Target, a DUF4279 domain-containing protein from Verminephrobacter aporrectodeae (possibly a single domain of it): MLLPLWSTLTSQCGDTMTQQKKVPNHVYTVELRFLGEPSEISDRLNLKPSNSFSKKQNQKMKRPRRPYWGYSGRGEAGYLRKWESLGDGLKFLLEILRSRKSEIIAIGHQFDGHWWCVHFQSSFNGGPTLSPQLLAEVGSYEMPLCIDDYHVSEE

Starting design, an 81-residue minibinder: MKEQLKALLKKLEKHPEKVAEVADDAVDVMKEIVKEVKDPDTAAFIQERIDHLGGDSGFPADADEDIVKYYINQVLRILSQ

In silico complex, binder last:
């Protein structure tokens, strides 16, 4: 007397309860950014950017931009394109970047280095909670943390 | 004009590396939309997105696929009201 396990599990898991839990009210993106020529920054850090925009590419644009270099950890184990916790995203980047800390500090003043964080939310309110240990480590890089907040319309 | 913005969303989805080009094109389309919008609150709403996508702030929004999609969708939504 065996129930068909595959039909029971598939039907109950997939529909109502999972869909409500799987739509997070808060998502974050994080990256380390510098404003300057990407090839120079890549050479100084010995690190390939995840996203960049060169002076040459800017010449093709209708509206001028500053060149930039951005690193999100794309391609590394544990990378998420979007994080439910800003702290987890920052910890992930710090794990990768610690061996380059002194180089990051050295160019941070020259190239307007900053932690670029974007927050998308569908809830009425709320935001990130960052531990004292995380804040201390982020702060030890001697550059600002920028959080840009966006509300997704619920209607 | 709405169809041009929808096409830009699809282009960005298929080619996220072209985010800056998509942002430039989106600004051009939004500027044309603003010329025809009668409601001043709607026009101001769209103009604010134009300024953010086309501005030279210290951290360019047009380098972020998710931000560009967000602004395009906001304009599409207000045009459907």
């Amino acid at each position: 007397m065996l129930l068909p396990l595959w039909s029971t599990l598939t039907s109950q898991c997939g529909d109502t309860m999972t869909q409500q839990k799987k739509v997070p009210n808060h998502v974050y993106t994080v990256e380390l950014r510098f404003l300057g020529e990407p090839s120079e920054i890549s050479d100084r850090l010995n690190l390939k950017p995840s996203n960049s925009f060169s002076k040459k590419q800017n010449q093709k644009m209708k509206r001028p931009r500053r060149p930039y270099w951005g690193y999100s950890g794309r391609g590394e184990a544990g990378y998420l394109r979007k994080w439910e916790s800003l702290g987890d995203g920052l910890k992930f980047l710090l794990e990768i970047l610690r061996s380059r800390k002194s180089e990051i500090i050295a160019i941070g003043h020259q190239f307007d280095g900053h932690w670029w964080c974007v927050h998308f939310q569908s809830s009425f309110n709320g935001g990130p909670t960052l531990s004292p240990q995380l804040l201390a480590e982020v702060g030890s890089y001697e550059m600002p943390l920028c959080i840009d907040d966006y509300h997704v319309s619920e209607e | 004009m709405k169809e041009q913005l929808k096409a830009l969303l699809k282009k960005l989805e298929k080619h996220p590396e072209k985010v800056a080009e998509v942002a430039d094109d989106a600004v051009d389309v939004m500027k044309e939309i603003v010329k025809e919008v009668k409601d001043p609150d709607t026009a101001a709403f769209i103009q604010e997105r134009i300024d953010h996508l086309g501005g030279d702030s210290g951290f360019p929004a047009d380098a972020d696929e998710d931000i560009v999609k967000y602004y395009i969708n906001q304009v599409l939504r207000i045009l459907s009201q």

The site combined a basic loop (Lys62, Arg63, Arg65), a hydrophobic sheet surface (Trp116, Val118, Phe120, Tyr150) and another basic patch (Arg81, Lys82). The binder's second helix lay against the basic loop, while its fourth helix and the preceding loop covered the sheet and reached the patch. All structures and outcomes here were computed, and none was tested by experiment. Every mutation was in the binder.

## Variant 1: Asp24Trp

Asp24, in the second helix, packed against the target's Met61, Lys62 and Arg63, hydrogen-bonded to that loop and formed salt bridges with Arg63 and Arg65. For the Asp24Trp variant, expected binding was much weaker than the starting design's. No reliable binding pose emerged. A bulky, neutral indole probably could neither fit the space nor replace the charge pairing.

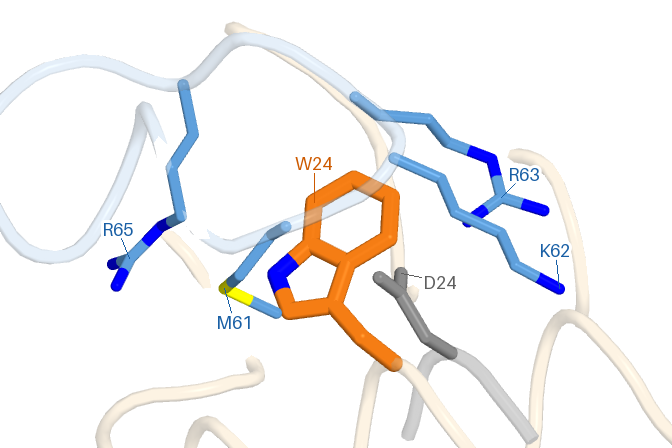
Asp24Trp beside the target's Met61, Lys62, Arg63 and Arg65, with the old side chain gray, the new one orange and target residues blue. Dashes in these pictures mark polar contacts in a single prediction; some don't hold up in repeat predictions, and the text doesn't count them.

## Variant 2: Lys6Glu

Lys6, in the first helix, had no lasting contact with the target. Judged against the starting design, Lys6Glu conferred essentially no change in predicted binding. Glu6 also stayed clear of the target, which probably explains why the charge reversal mattered little. Lysine was retained.

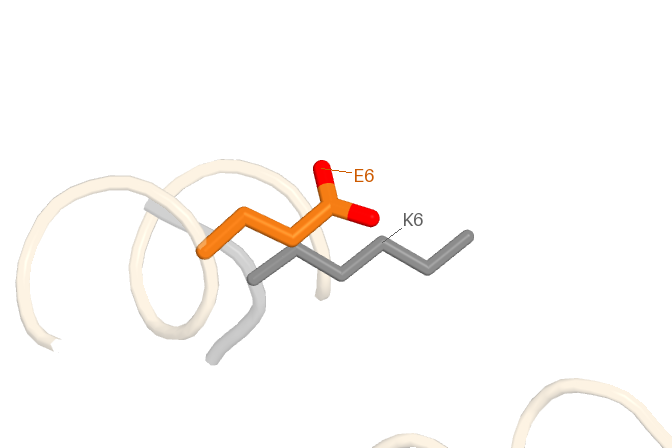
Lys6Glu, with no target residue near enough to draw.

## Variant 3: Asp66Asn

Asp66, in the fourth helix, formed salt bridges with the target's Arg81 and Lys82 and rested on Phe120. Versus the starting design, the Asp66Asn variant was predicted to be the weaker binder. Asn66 kept the packing but lost the salt bridges. The two side chains are nearly the same shape, so charge was the likely difference.

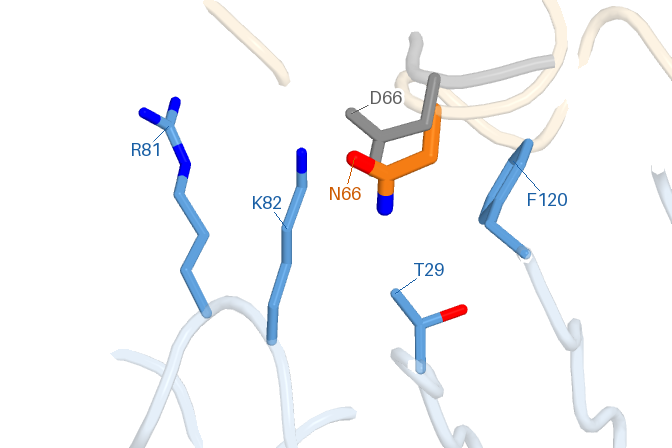
Asp66Asn with the target's Arg81, Lys82 and Phe120.

## Variant 4: Asp64Arg

Asp64, early in the fourth helix, only grazed the target's Thr29, Arg33, Trp116 and Val118. For the Asp64Arg variant, expected binding was stronger than the starting design's, and it became the best design so far.

The new arginine's proximity to the target's like-charged Arg65 did not explain this. However, the binder shifted: its Asp56 gained packing and a backbone hydrogen bond with the target's Arg66, and its Ser57 backbone bonded to the target's Arg33. Binder residues Asp24 and Phe59 gave up some contacts. The benefit may have come from this repositioning as a whole.

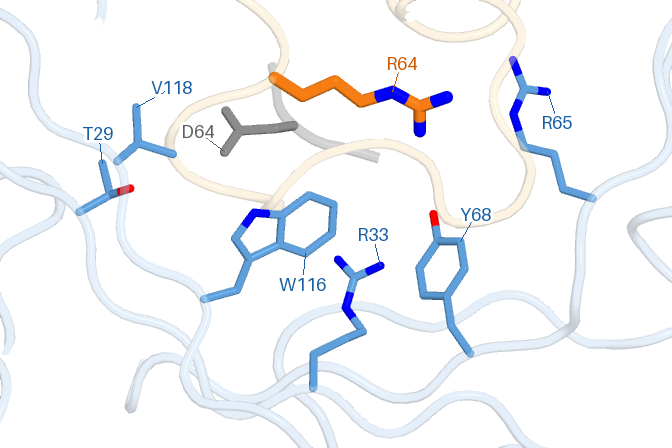
Asp64Arg among the target's Thr29, Arg33, Arg65, Tyr68, Trp116 and Val118.

## Variant 5: Ala63Ser

In the shifted pose, the binder's Ala63 sat against the target's Thr29, Val118 and Phe120. Judged against the best design so far, Ala63Ser left predicted binding about the same. Serine touched the same residues, apparently being small enough to fit. Alanine stayed.

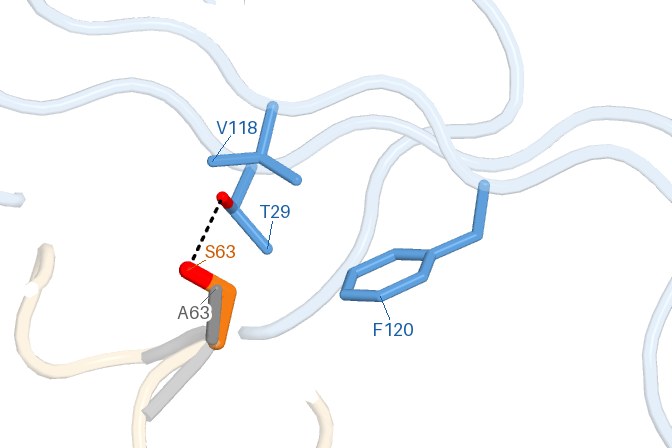
Ala63Ser against the target's Thr29, Val118 and Phe120.

## Variant 6: Glu65Arg

Glu65, in the fourth helix, made only glancing contact with the target's Arg81. Versus the best design so far, the Glu65Arg variant was modelled as the weaker binder. It placed a positive charge beside Arg81, probably turning a loose attraction into repulsion.

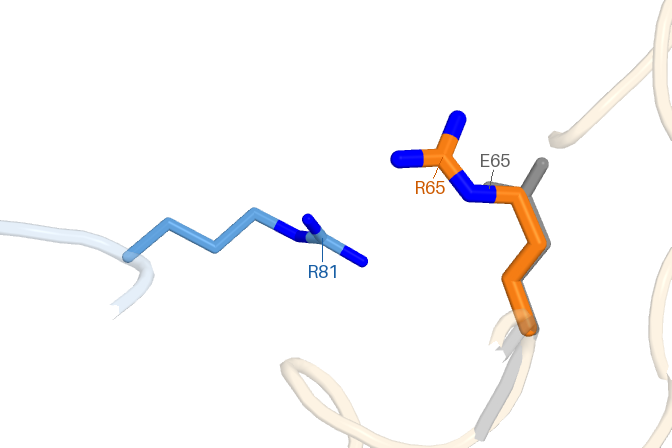
Glu65Arg beside the target's Arg81.

## Variant 7: Ala63His

The methyl group of Ala63 was tucked against the target's Thr29, Val118 and Phe120. For the Ala63His variant, expected binding was weaker than that of the best design so far. His63 found no stable contact, the binder moved, and its loop lost backbone hydrogen bonds to the target's Arg33 and Arg66. The ring was probably too large for the space.

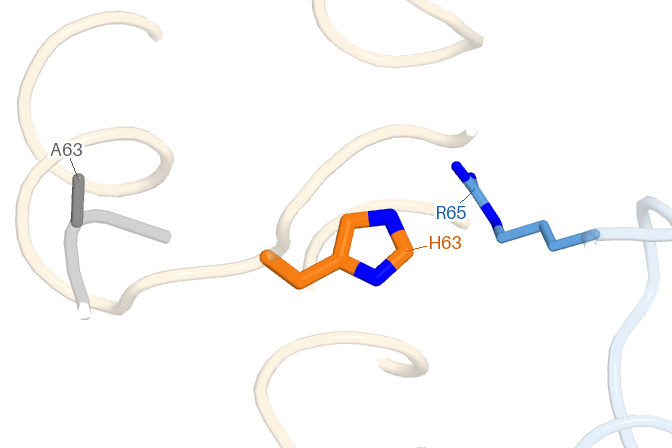
Ala63His near the target's Arg65, with the old binder overlaid on the new pose.

## Variant 8: Asp66Glu

Asp66 still paired with the target's Arg81 and Lys82 and lay on Phe120. Judged against the best design so far, Asp66Glu made no appreciable difference to predicted binding. Glutamate kept the Lys82 salt bridge and the Phe120 packing, though not the bridge to Arg81. Negative charge seemed to matter more than exact length. Aspartate was retained.

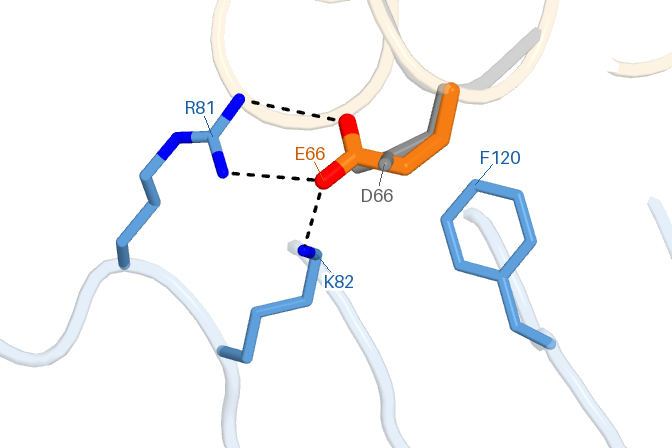
Asp66Glu with the target's Arg81, Lys82 and Phe120.

## Variant 9: Ala20His and Glu21His

In the second helix, Ala20 just brushed the target's Met61, and Glu21 made no consistent contact. Versus the best design so far, the double variant was predicted to be the stronger binder, and both mutations were carried forward.

His20 packed on the target's Phe53 and Arg65 and hydrogen-bonded to Tyr68, while His21 packed on Met61. The rings probably covered surface that had been underused, although the gain could not be assigned to either alone.

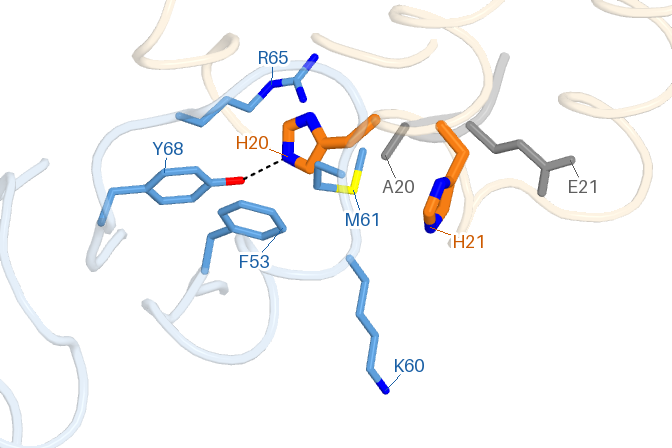
Ala20His and Glu21His with the target's Phe53, Met61, Arg65 and Tyr68.

## Variant 10: Glu65Arg

With the histidines in place, the binder's Glu65 still only skimmed the target's Arg81. For this Glu65Arg variant, expected binding was much weaker than that of the best design so far. The new arginine again faced Arg81. In addition, the binder's His20 lost its packing on the target's Arg65, and its Phe59 lost a backbone hydrogen bond to the target's Arg33, suggesting that the repulsion disturbed the wider interface.

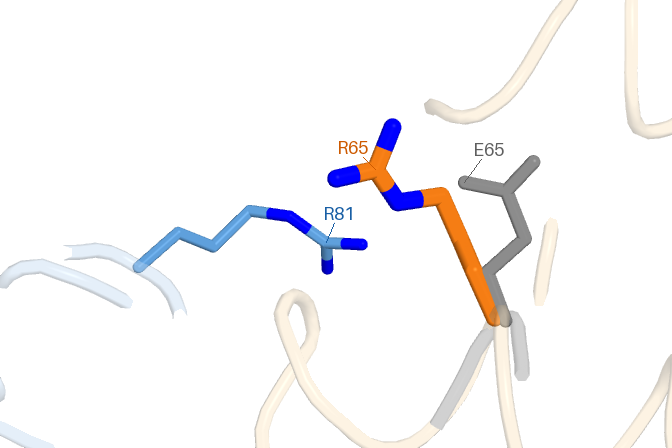
Glu65Arg next to the target's Arg81.

## Variant 11: Asp66Asn

In the histidine-bearing design, Asp66 retained its salt bridges to the target's Arg81 and Lys82 and its contact with Phe120. Judged against the best design so far, Asp66Asn diminished predicted binding. Only the Phe120 packing survived, again pointing to the lost charge.

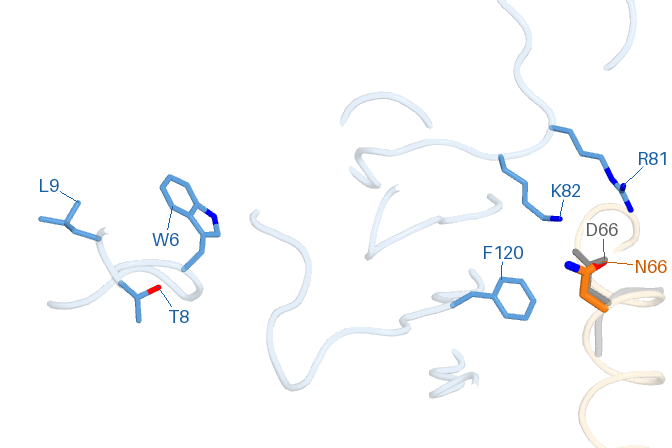
Asp66Asn with target residues including Arg81, Lys82 and Phe120.

## Variant 12: Arg49Gln

Arg49, in the third helix, did not engage the target in any sustained way. Versus the best design so far, the Arg49Gln variant was modelled as the stronger binder, and it was adopted.

The contacts offered no explanation: Gln49 was also away from the target, and the binder's Tyr70 lost its interactions with the target's His151 and Val152. Removing a positive charge might have suited so basic a site, but that remained conjecture.

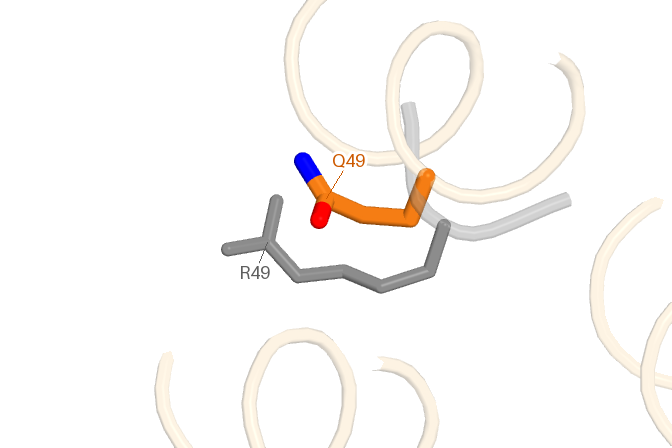
Arg49Gln, with no target residue close enough to show.

## Variant 13: Asp66Asn

Asp66 now formed a salt bridge with the target's Lys82 and packed on Phe120, while the binder's Glu65 paired with the target's Arg81. For this Asp66Asn variant, expected binding was weaker than that of the best design so far. Asn66 stayed on Phe120, but its own salt bridge and that of Glu65 disappeared. The acid at 66 may have helped hold its neighbour in place.

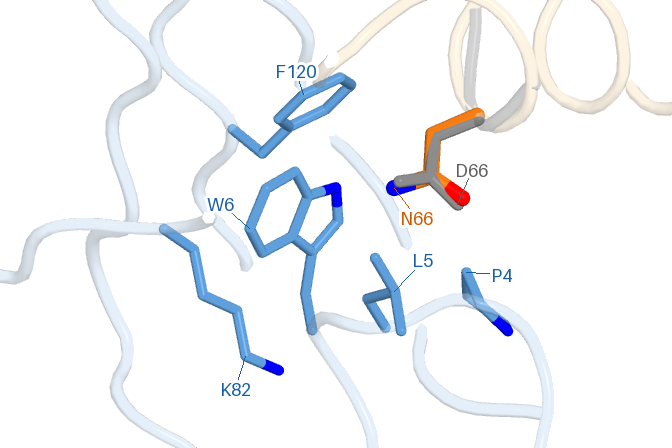
Asp66Asn with target residues including Lys82 and Phe120.

## Variant 14: Asp56Glu

Asp56, in the loop before the fourth helix, packed on the target's Arg66 and shared a backbone hydrogen bond with it. Judged against the best design so far, Asp56Glu reduced predicted binding. Glu56 made no persistent contact, and the binder's His20 lost its hold on the target's Arg65. Since the charge was unchanged, the shorter aspartate probably supported a loop shape that glutamate did not.

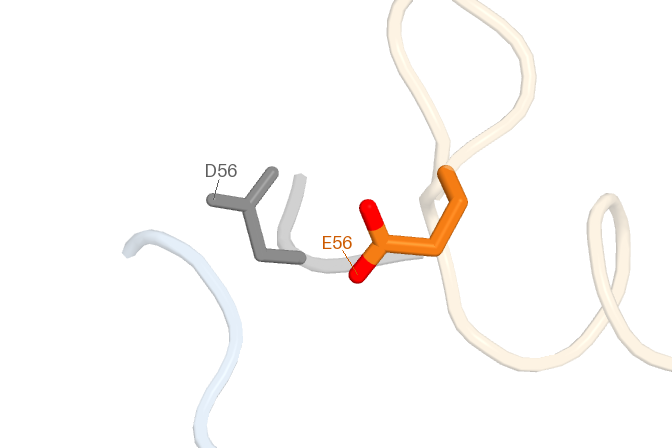
Asp56Glu, with the old binder overlaid on the new pose and no target residue near enough to draw.

## Variant 15: His20Phe

His20 packed on the target's Phe53 and Arg65 and hydrogen-bonded to Arg65 and Tyr68. Versus the best design so far, the His20Phe variant was predicted to be the stronger binder, and it took the lead. Phe20 gave up the hydrogen bonds but packed on Met61 as well as Phe53 and Arg65. Nonpolar contact seemed to be worth more here than polar bonding.

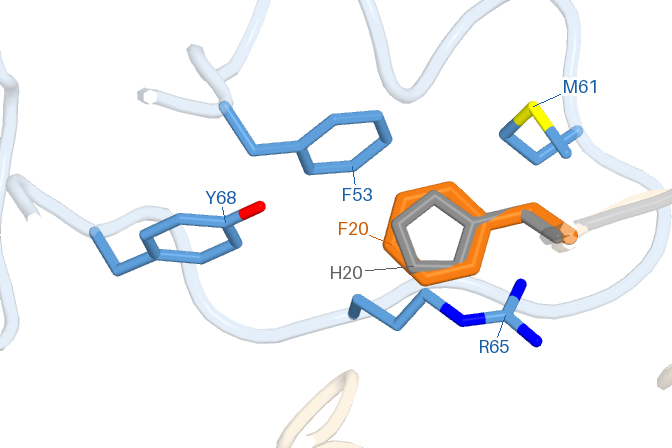
His20Phe among the target's Phe53, Met61, Arg65 and Tyr68.

## Variant 16: Phe20Leu and Tyr71Arg

Phe20 lay against the target's Phe53, Met61 and Arg65, and Tyr71, in the fourth helix, packed on the target's Tyr150. For the double variant, expected binding was weaker than that of the best design so far. Leu20 reached only Phe53, and Arg71 scarcely met Tyr150. Each mutation removed an aromatic ring and reduced packing, so either or both could have been responsible.

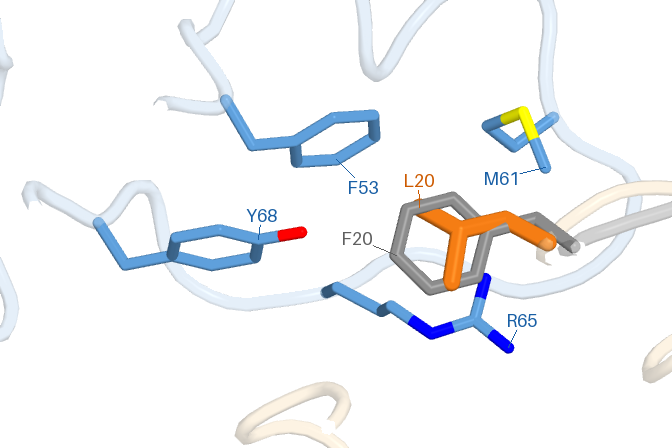
Phe20Leu with the target's Phe53, Met61, Arg65 and Tyr68.

## Variant 17: Phe20Tyr and Arg64Tyr

Phe20 packed on the target's Phe53, Met61 and Arg65. The binder's Arg64 by now hydrogen-bonded to the target's Asn51 and Tyr68, despite lying near the like-charged Arg33. Judged against the best design so far, the two mutations together diminished predicted binding.

Tyr20 kept the packing and added a hydrogen bond to the target's Tyr68, while Tyr64 traded the arginine's bonds for one to the target's Arg65. The binder's Ser57 lost contact with the target's Arg33 and Trp116. The loop may have been unsettled, but this variant could not show by which mutation.

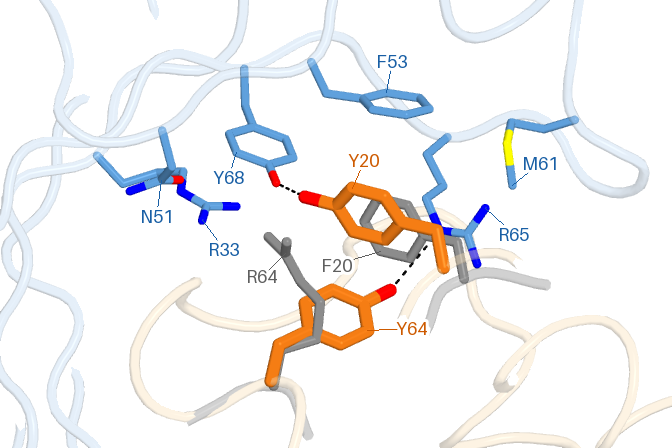
Phe20Tyr and Arg64Tyr with the target's Arg33, Asn51, Phe53, Met61, Arg65 and Tyr68.

## Variant 18: Ala63Met

Ala63 remained nestled against the target's Thr29, Val118 and Phe120. Versus the best design so far, the Ala63Met variant was modelled as the weaker binder. Methionine kept those contacts and also reached Lys82, so lost contacts were not the explanation. With serine tolerated and histidine disfavored, crowding was the likeliest cause.

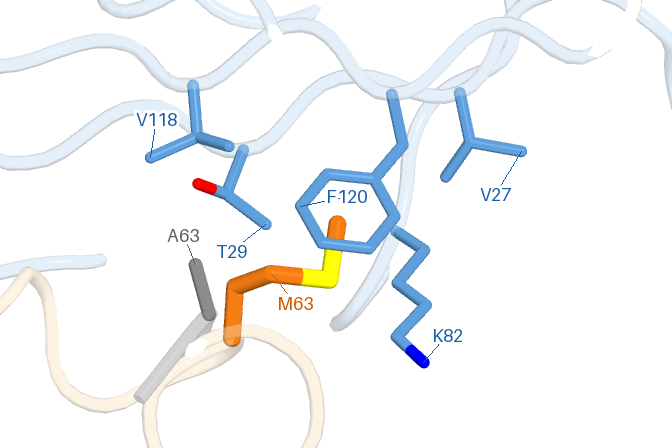
Ala63Met among the target's Val27, Thr29, Lys82, Val118 and Phe120.

## Variant 19: Phe20Tyr

Phe20, which packed on the target's Phe53, Met61 and Arg65, was this time mutated alone. For the Phe20Tyr variant, expected binding was weaker than that of the best design so far. Tyr20 hydrogen-bonded to the target's Tyr68 and packed on it and Arg65, but left Phe53 and Met61. As in Variant 17, the binder's Asp24 lost its hydrogen bond to the target's Arg63 backbone, and its Ser57 came off the target's Trp116. Accommodating the hydroxyl probably cost more than its bond returned.

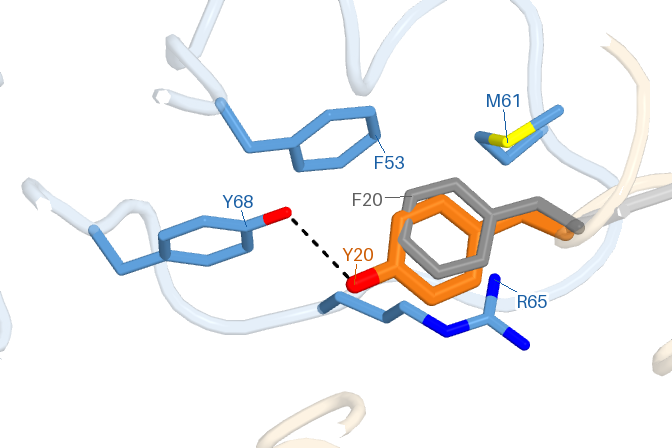
Phe20Tyr with the target's Phe53, Met61, Arg65 and Tyr68.

## The final design

The best design overall was Variant 15: MKEQLKALLKKLEKHPEKVFHVADDAVDVMKEIVKEVKDPDTAAFIQEQIDHLGGDSGFPADAREDIVKYYINQVLRILSQ

It carried Ala20Phe, Glu21His, Arg49Gln and Asp64Arg, and was predicted to bind far more strongly than the starting design.

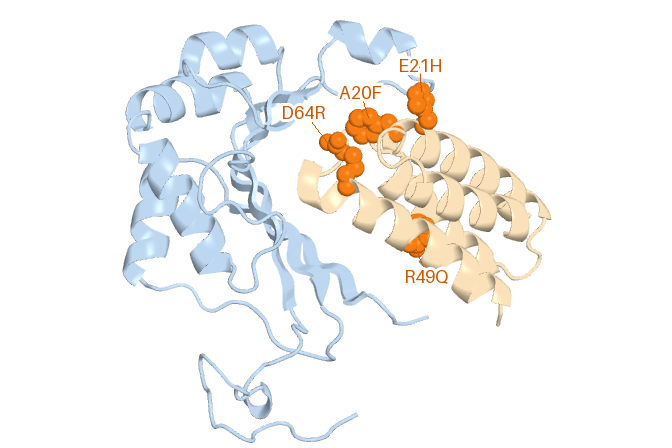
The final complex, with the target pale blue, the binder pale orange and the side chains that differ from the start as orange spheres.

## What the target wants

The predictions favored acids facing the target's basic regions. Binder residues Asp24, Asp25 and Asp28 met the loop bearing Lys62, Arg63 and Arg65, while Asp62, Glu65 and Asp66 paired with the target's Arg74, Arg81 and Lys82, respectively. Of these, positions 24, 65 and 66 were tested, and only the swap from aspartate to glutamate at 66 was tolerated.

Nonpolar packing supplied much of the rest. Phenylalanine was the preferred residue at binder position 20, against the target's Phe53, Met61 and Arg65, and position 63 favored a small residue, alanine or serine, against Thr29, Val118 and Phe120. The binder's His21 lay on the target's Met61, and its Pro60, Ile67, Tyr70 and Tyr71 covered the sheet, though none was tested in isolation. The models also preferred aspartate at 56, arginine at 64 despite the basic surroundings, and, for unclear reasons, glutamine at 49.

The predictions argued against tryptophan at 24, a positive charge at 65, loss of charge at 66, bulk at 63, a longer acid at 56 and a hydroxyl on the ring at 20.